Biochemist: The target is a YlmC/YmxH family sporulation protein from Orenia metallireducens, or possibly one domain of it.

Its sequence: MHPRDEKLLELLMILQKKGDVCVTVISGVECCKYTGVIDQIFDDCYLVLDSGKGVKIYVPIDCIYKIIYYIDDHQLCIFERN

The starting minibinder, 88 residues long: PLLQELQESVDRFQSLLNQAEAVKDTDPDRFIDLMDQAIHVFVYTLDLLERVDGSDPEVKALKDRKIELVNNSYNPIFKDYFDSFDNN

The predicted pose of the binder on its target:
């Protein structure tokens, strides 16, 4: 795993352990945006988001370009790659 | 109390970001260590913010200060932190 992806995995594990963290994840081309609560990290390769009503979204971690955390009406970028 | 813990965590976050910015061009290993600590403090502060009384004016001021720190300091150096791992 690329060292940047290892550090991203570490960040995601910290957020998953905190619980109830809602994020928007931008994956691949900008049109691929997923919003949900961080549910789990699957096989150290996928971020699993709970988008509500039992719908789970599997996002490959090495395809994540940006993660936005929402706090009240503010958006905080907590991960970005070029 | 939670309010004092929140204030201390925001102060620590600011201190870590200031130190990381000061060394990012001269001590890459120290920069990475400081940013690793800053990330943990950031997440801890998020946890505290969910548990404190949000109607307390002092809590609102600390939340606003943290948001400003993230937008003005953490976000600019955050990209440098993750980019530092691209050259391996």
């Amino acid at each position: 795993m690329h060292p940047r992806d290892e550090k991203l995995l570490e960040l995601l594990m910290i957020l998953q352990k905190k619980g109830d963290v809602c994020v928007t994840v931008i994956s691949g081309v900008e049109c691929c945006k997923y919003t949900g609560v961080i549910d789990q990290i699957f096989d150290d390769c996928y971020l699993v988001l709970d988008s509500g009503k039992g719908v789970k979204i599997y996002v490959p971690i090495d395809c994540i370009y940006k993660i936005i955390y929402y706090i009240d009406d503010h958006q905080l970028c907590i991960f970005e790659r070029n | 109390p939670l309010l004092q813990e929140l204030q201390e965590s925001v102060d620590r976050f600011q201190s870590l970001l200031n130190q990381a910015e000061a060394v990012k061009d001269t001590d890459p290993d120290r920069f990475i260590d400081l940013m690793d600590q800053a990330i943990h403090v950031f997440v801890y502060t998020l946890d505290l913010l969910e548990r404190v009384d949000g109607s307390d004016p002092e809590v609102k001021a600390l939340k606003d200060r943290k948001i400003e720190l993230v937008n003005n300091s953490y976000n600019p150096i955050f990209k440098d932190y993750f980019d530092s791992f691209d050259n391996n």

Where is the site?

Structural biologist: It spans the target's helix from Pro3 to Lys18 and its strand region from Tyr69 to Glu80. The binder, our first baseline, meets it with helices 2 and 3. All structures and outcomes here are computed, and none has been checked by experiment.

Biochemist: Take the binder mutations Ile39Leu + Val43Ala + Asp83Val. Val43 rests on target Ile14 and Lys18, while Ile39 and Asp83 only graze target Leu11 and Asn82.

Structural biologist: Predicted affinity falls sharply, and no reliable pose emerges. Alanine may be too small to cover target Ile14, though the three mutations can't be separated.

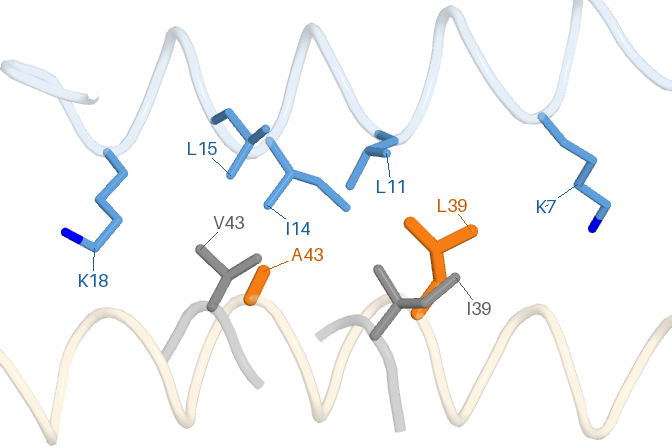
Ile39Leu and Val43Ala near target Leu11, Ile14 and Lys18, with old side chains gray, new ones orange and target residues blue. Dashes in these pictures mark polar contacts in a single prediction; the discussion ignores those that don't recur across predictions.

Biochemist: What about Asp36Asn + His40Asn + Leu46Tyr? Asp36 forms a salt bridge with target Lys7, His40 lies against target Ile14, and Leu46 against target Tyr69.

Structural biologist: There is a steep fall in predicted affinity, with no dependable complex. Asparagine cannot make that salt bridge, and tyrosine may crowd the space leucine fills.

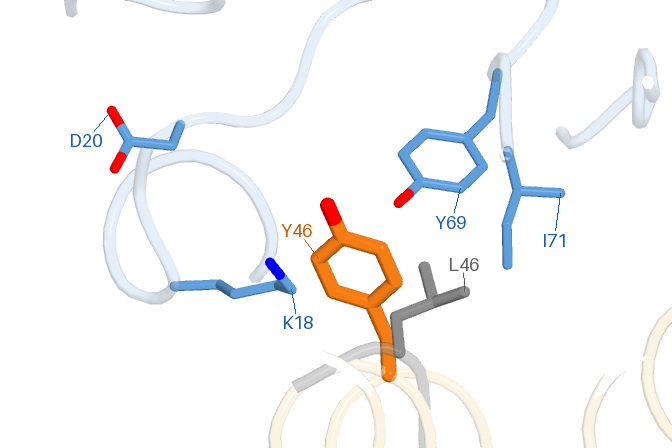
Leu46Tyr, overlaid on the baseline pose, near target Lys18, Tyr69 and Ile71.

Biochemist: In helix 3, Ile67Asp + Asn75His + Phe78Asp? Ile67 contacts target His74, Asn75 brushes target Cys77, and Phe78 covers target Ile78 and Phe79.

Structural biologist: Predicted affinity falls a long way, and the placement is uncertain. Two packing residues become charged, and burying carboxylates is probably costly.

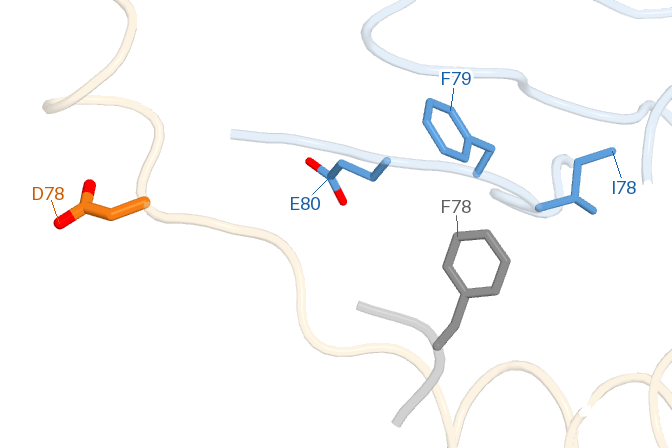
Phe78Asp, overlaid on the baseline pose, beside target Ile78, Phe79 and Glu80.

Biochemist: And Phe42His + Leu46Phe + Tyr81Val? Phe42 sits on target Leu76 and Ile78, Leu46 on target Tyr69, and Tyr81 skims target Lys7.

Structural biologist: Predicted affinity falls heavily, leaving no trustworthy pose. Histidine is a polar substitute on a greasy patch, and binder position 46 again receives a bulky ring. Either might be responsible.

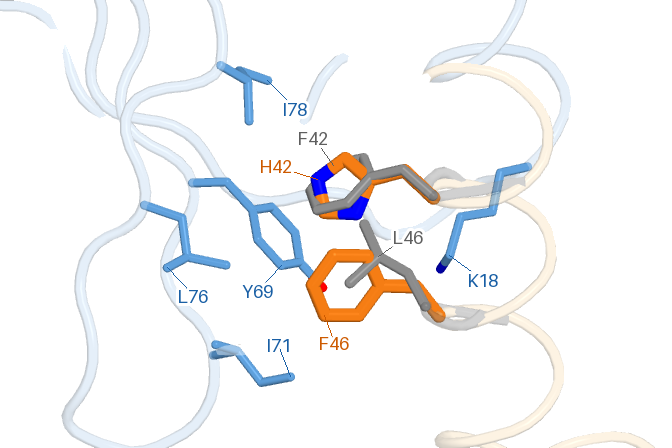
Phe42His and Leu46Phe, overlaid on the baseline pose, near target Tyr69, Leu76 and Ile78.

Biochemist: How does Phe78Leu + Phe82Tyr + Asp86Asn fare? Phe78 touches target Ile78 and Phe79, Phe82 touches target Arg4, Lys7 and Phe79, and Asp86 pairs with target Arg4.

Structural biologist: Predicted affinity holds about level, so the baseline stays. Leu78 keeps target Ile78, Tyr82 keeps target Lys7 and Phe79, and Asn86 hydrogen-bonds to target Arg4. These conservative replacements apparently preserve enough of the interface.

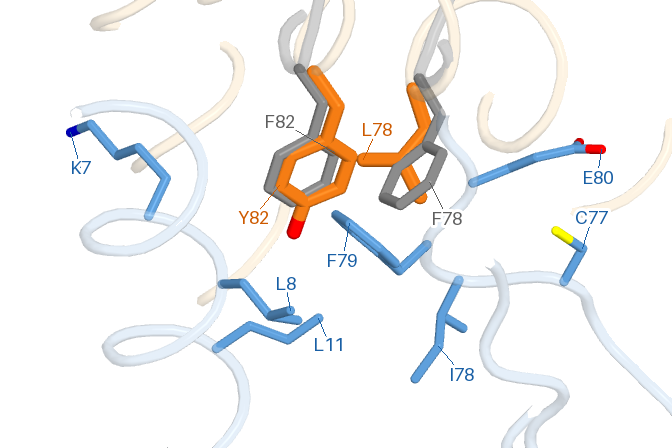
Phe82Tyr and Phe78Leu with target Lys7, Ile78 and Phe79.

Biochemist: Consider Leu49Phe + Tyr74His + Phe82Leu. Leu49 just reaches target Ile71, Tyr74 grazes target Cys77 and Ile78, and Phe82 lies against target Arg4, Lys7 and Phe79.

Structural biologist: This mutant has no reliable pose, and its predicted affinity falls sharply. Since tyrosine was tolerated at binder position 82, losing the aromatic ring there is a plausible cause.

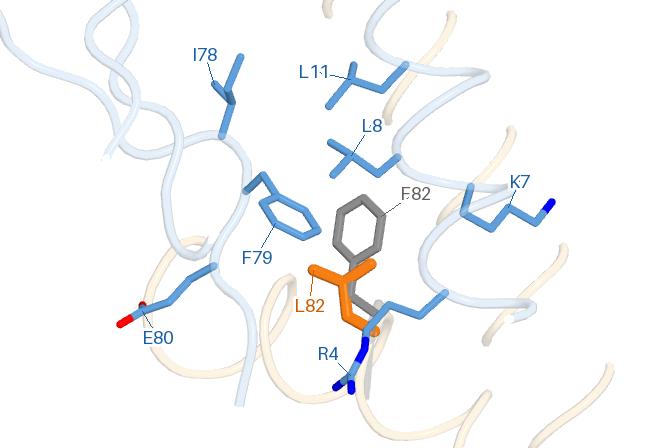
Phe82Leu among target Arg4, Lys7, Leu11 and Phe79.

Biochemist: What of Val43Asp + Lys79Leu + Phe85Gln? Val43 meets target Ile14 and Lys18, Lys79 brushes target Asn82, and Phe85 covers target Pro3, Arg4 and Lys7.

Structural biologist: Predicted affinity falls far below the baseline, without a credible complex. Two hydrophobic contacts with the target helix turn polar, which likely suits neither patch.

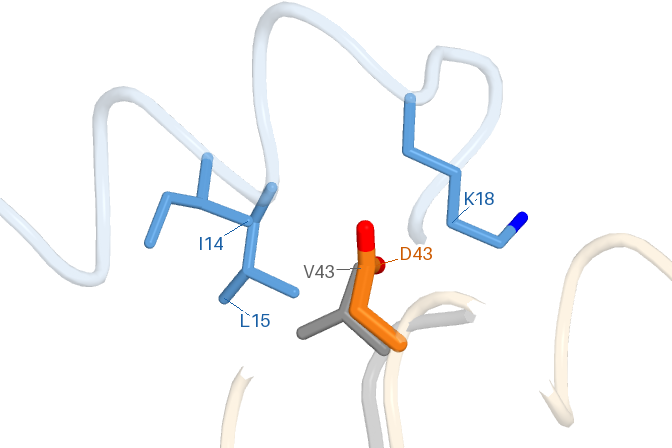
Val43Asp, overlaid on the baseline pose, near target Ile14, Leu15 and Lys18.

Biochemist: Near the binder's C-terminus, Phe82Tyr + Asp86Pro + Asn88His? Phe82 contacts target Arg4, Lys7 and Phe79, Asp86 bridges to target Arg4, and Asn88 rests on target Pro3.

Structural biologist: The fall in predicted affinity is large, and the pose is uncertain. Tyr82 was tolerated earlier, so I suspect proline, which disrupts helices and cannot pair with target Arg4.

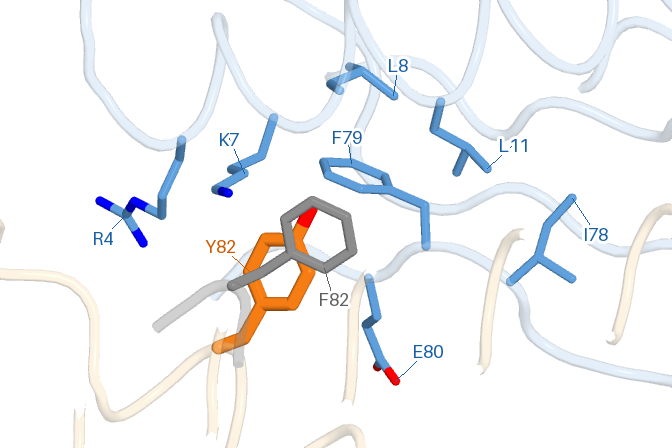
Phe82Tyr with target Arg4, Lys7 and Phe79.

Biochemist: What happens with Asn71His + Tyr74Trp + Phe82Trp? Asn71 skims target Gln75 and Leu76, Tyr74 skims target Cys77 and Ile78, and Phe82 sits on target Arg4, Lys7 and Phe79.

Structural biologist: Predicted affinity rises strongly, making this the new baseline. His71 stacks against target His74 and hydrogen-bonds to it. Trp74 lies on target Leu76 and hydrogen-bonds to the backbone of target Cys77. Trp82 keeps the old contacts and adds target Leu8, Leu11 and Ile78, with a hydrogen bond to the last one's backbone. Tryptophan offers both a broad surface and an NH donor, which probably suits an exposed strand edge, but no single mutation can take the credit.

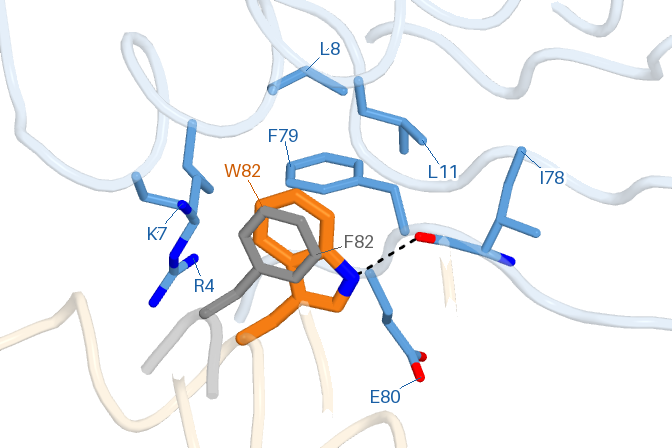
Phe82Trp among target Lys7, Leu8, Leu11, Ile78 and Phe79.

Biochemist: From that baseline, Glu68Asp + Trp74Phe + Trp82Phe? Glu68 has no stable target contact, while the tryptophans make the packing and backbone bonds you just described.

Structural biologist: Predicted affinity falls steeply. Asp68 and Phe74 hold no lasting contact, and Phe82 keeps most of its packing but loses target Ile78. Both backbone hydrogen bonds vanish, which suggests the indole NH groups matter.

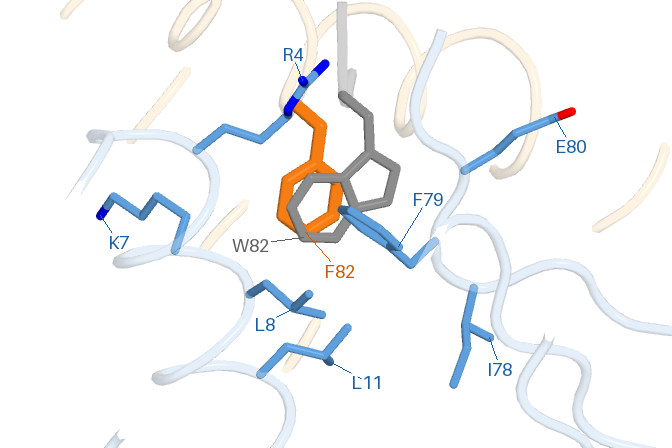
Trp82Phe with target Leu8, Leu11, Ile78 and Phe79.

Biochemist: How about Lys66Arg + Phe85Met + Asn88Glu? Lys66 and Asn88 lightly touch target Ile71 and His2, and Phe85 covers target Pro3, Arg4 and Lys7.

Structural biologist: Here predicted affinity falls. Met85 loses target Pro3, Arg66 grazes target His74, and Glu88 finds no steady partner. The binder shifts, and its Asp36 trades target Lys7 for Lys18. The Phe85 ring may help hold the alignment.

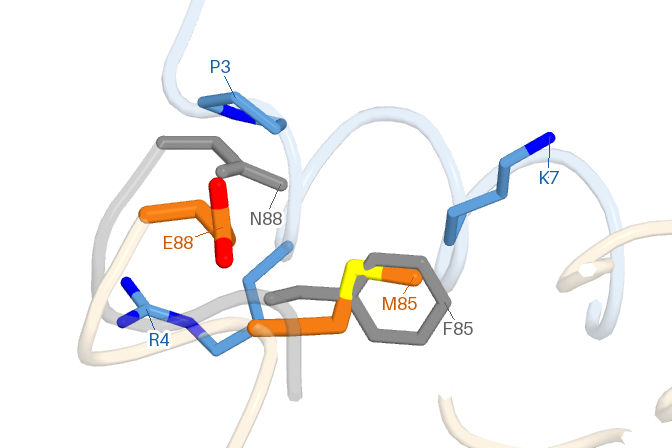
Phe85Met and Asn88Glu near target Pro3, Arg4 and Lys7.

Biochemist: And Asp36Glu + His71Asn + Trp74Phe? Asp36 pairs with target Lys7, His71 bonds to target His74, and Trp74 engages target Leu76 and the Cys77 backbone.

Structural biologist: Predicted affinity falls. Glu36 keeps the salt bridge but comes close to the like charge of target Glu10. Phe74 still touches target Leu76, yet neither it nor Asn71 retains a hydrogen bond. Repulsion and lost bonds could both contribute.

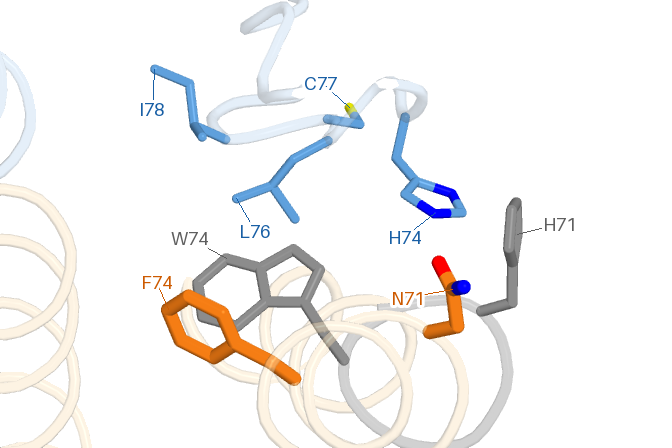
Trp74Phe and His71Asn near target His74, Leu76 and Cys77.

Biochemist: What about Asp36Ser + Ile67Val + Phe85Leu? Asp36 bridges to target Lys7, Ile67 rests on target Ile71 and His74, and Phe85 on target Pro3, Arg4 and Lys7.

Structural biologist: A large fall in predicted affinity comes with a shifted pose. Ser36 now lies on target Ile14, Val67 only brushes target His74, and Leu85 misses target Pro3. Smaller side chains seem to loosen several anchors at once.

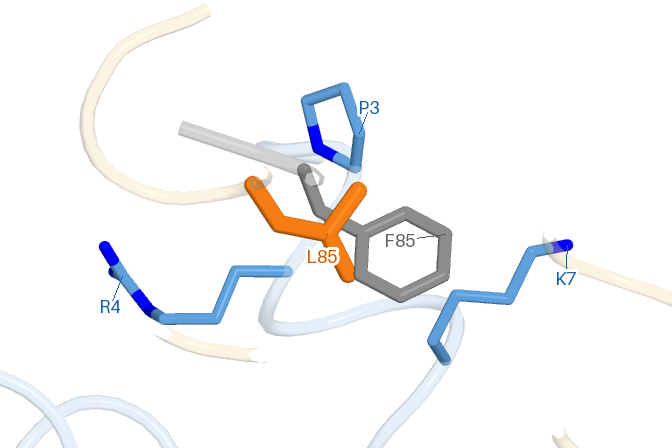
Phe85Leu beside target Pro3, Arg4 and Lys7.

Biochemist: Take Ile39Met + Leu46Phe + Lys63His. Ile39 grazes target Leu11, Leu46 contacts target Tyr69, and Lys63 forms a salt bridge with target Asp72.

Structural biologist: Predicted affinity falls sharply, and no pose is convincing. Mostly neutral histidine is a poor partner for aspartate. Every mutant with a ring at binder position 46 has fared this way, hinting at limited room.

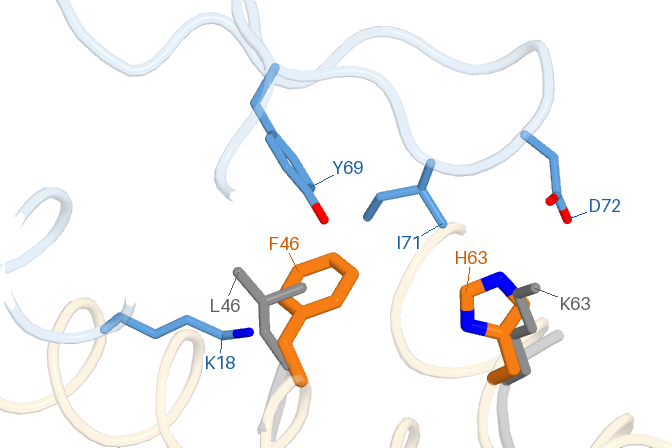
Leu46Phe and Lys63His, overlaid on the baseline pose, near target Tyr69, Ile71 and Asp72.

Biochemist: And Asp47Tyr + Tyr81Arg + Trp82Ile? Asp47 skims target Lys18, Tyr81 lies on target Lys7, and Trp82 spans the target's helix and strand.

Structural biologist: Predicted affinity falls drastically, with no reliable placement. Isoleucine probably cannot replace the indole's reach, and Arg81 could be repelled by target Lys7.

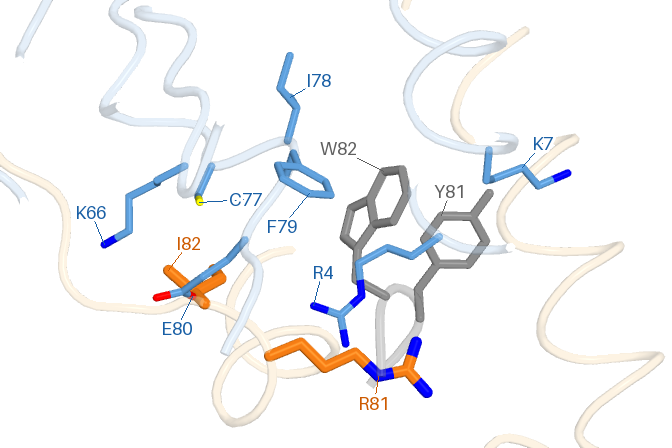
Trp82Ile and Tyr81Arg, overlaid on the baseline pose, near target Arg4, Lys7, Ile78 and Phe79.

Biochemist: What does Glu50Asp + Val70Thr + Tyr81His do? Glu50 pairs with target Lys18, Val70 touches target Leu76, and Tyr81 touches target Lys7.

Structural biologist: Modest as the mutations look, predicted affinity falls steeply and the pose is uncertain. Aspartate may be too short for the bridge, and threonine brings a hydroxyl to a nonpolar contact.

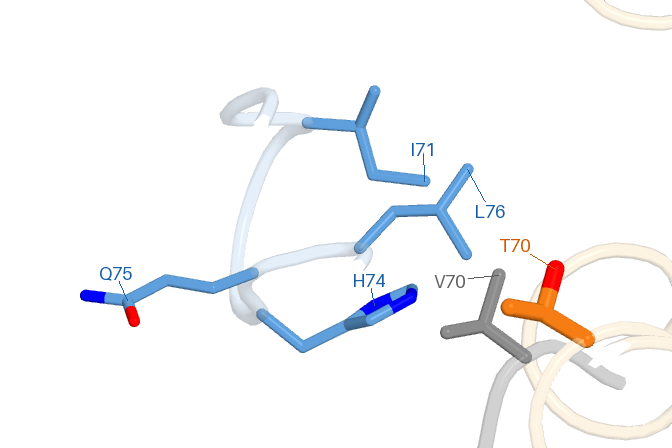
Val70Thr near target Ile71, His74 and Leu76.

Biochemist: How does His40Phe + His71Glu + Lys79Ile compare? His40 rests on target Ile14, while His71 and Lys79 hydrogen-bond to target His74 and Asn82.

Structural biologist: Its predicted affinity falls. Phe40 has no stable contact, Glu71 merely grazes target His74, and Ile79 lies against target Glu80. That new packing apparently fails to repay the lost hydrogen bonds.

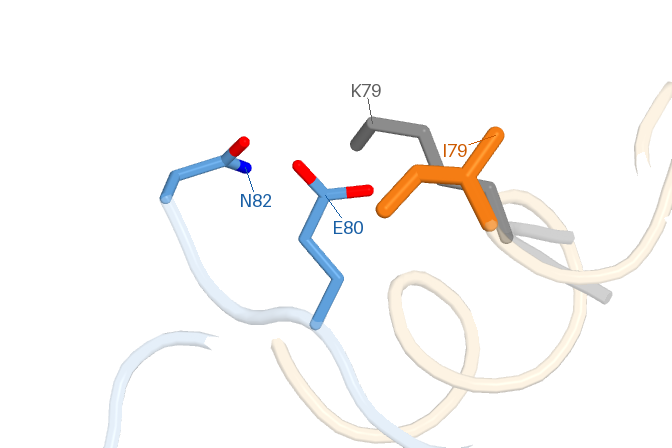
Lys79Ile beside target Glu80 and Asn82.

Biochemist: And Glu50Leu + Phe78Tyr + Phe85Met? Glu50 bridges to target Lys18, Phe78 now lies on target Cys77 and Glu80, and Phe85 on target Pro3, Arg4 and Lys7.

Structural biologist: On balance, predicted affinity falls. Tyr78 adds a hydrogen bond to target Glu80, but Leu50 gives up the salt bridge and Met85 again loses target Pro3. Those losses likely outweigh the gain.

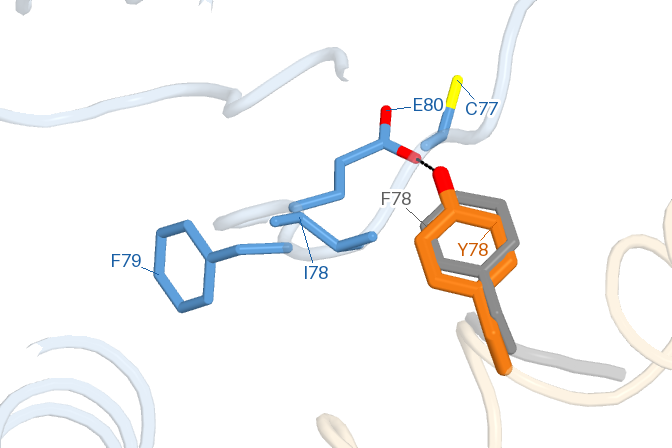
Phe78Tyr with target Cys77, Phe79 and Glu80.

Biochemist: What about Gln7Glu + Asp64Asn + Phe78Gln? Gln7 and Asp64 make no lasting target contact, and Phe78 lies on target Cys77 and Glu80.

Structural biologist: Predicted affinity rises greatly, and this becomes the baseline. Gln78 hydrogen-bonds to the backbone of target Cys77, Phe79 and Glu80. Asn64 touches target His74 and hydrogen-bonds to it, while Glu7 stays out of contact. Elsewhere, binder Asp47 gains a salt bridge with target Lys18, and binder Phe42 moves onto target Ile78. Glutamine's neutral amide both donates and accepts hydrogen bonds, so it may suit the strand edge as the short, charged aspartate could not. Its own share of the gain isn't isolated.

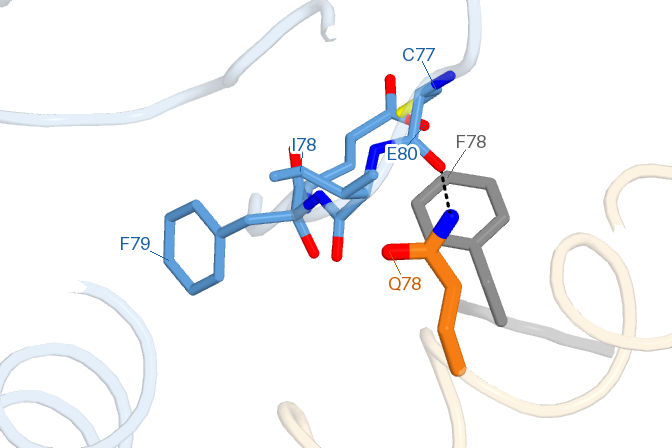
Phe78Gln beside target Cys77, Ile78, Phe79 and Glu80.

Biochemist: Which design is best overall?

Structural biologist: That one, with a confident modelled interface and predicted affinity far above the start. It carries Gln7Glu + Asp64Asn + Asn71His + Tyr74Trp + Phe78Gln + Phe82Trp.

Its sequence: PLLQELEESVDRFQSLLNQAEAVKDTDPDRFIDLMDQAIHVFVYTLDLLERVDGSDPEVKALKNRKIELVHNSWNPIQKDYWDSFDNN

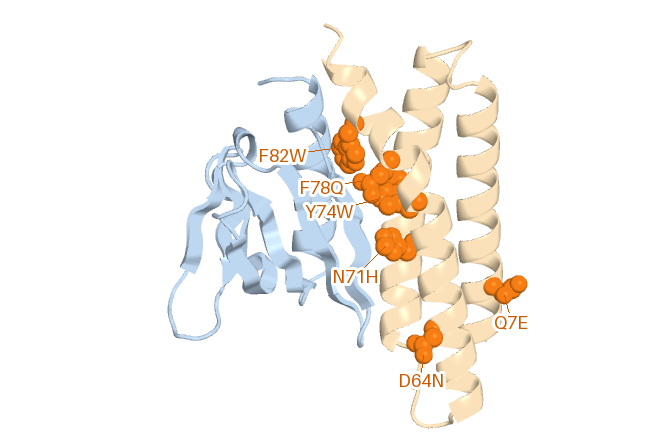
The whole final complex, target pale blue and binder pale orange, with side chains that differ from the start as orange spheres.

Biochemist: So what does this target want from a binder?

Structural biologist: The predictions favor hydrogen-bonding side chains along the target's strand edge. In the final model, binder His71, Trp74 and Gln78 bond to the target backbone from Cys77 to Glu80, and binder Asn64 to target His74. They also favor broad aromatics on the target helix: binder Trp82 against target Lys7, Leu8, Leu11 and Phe79, flanked by binder Tyr81 and by Phe85, which reaches target Pro3.

Binder Phe42, Val43, Leu46 and Ile67 supply hydrophobic packing. Around them, the models favor complementary charges: binder Asp36 with target Lys7, Asp47 and Glu50 with target Lys18, and Lys63 with target Asp72. Binder Asp86 pairs with target Arg4, though asparagine seems tolerable there.

They disfavor rings at binder position 46, aspartate at 43, 67 or 78, phenylalanine at 74, nonaromatic residues at 82 or 85, and proline in helix 3. Because the mutations always came in groups, each of these preferences is an inference.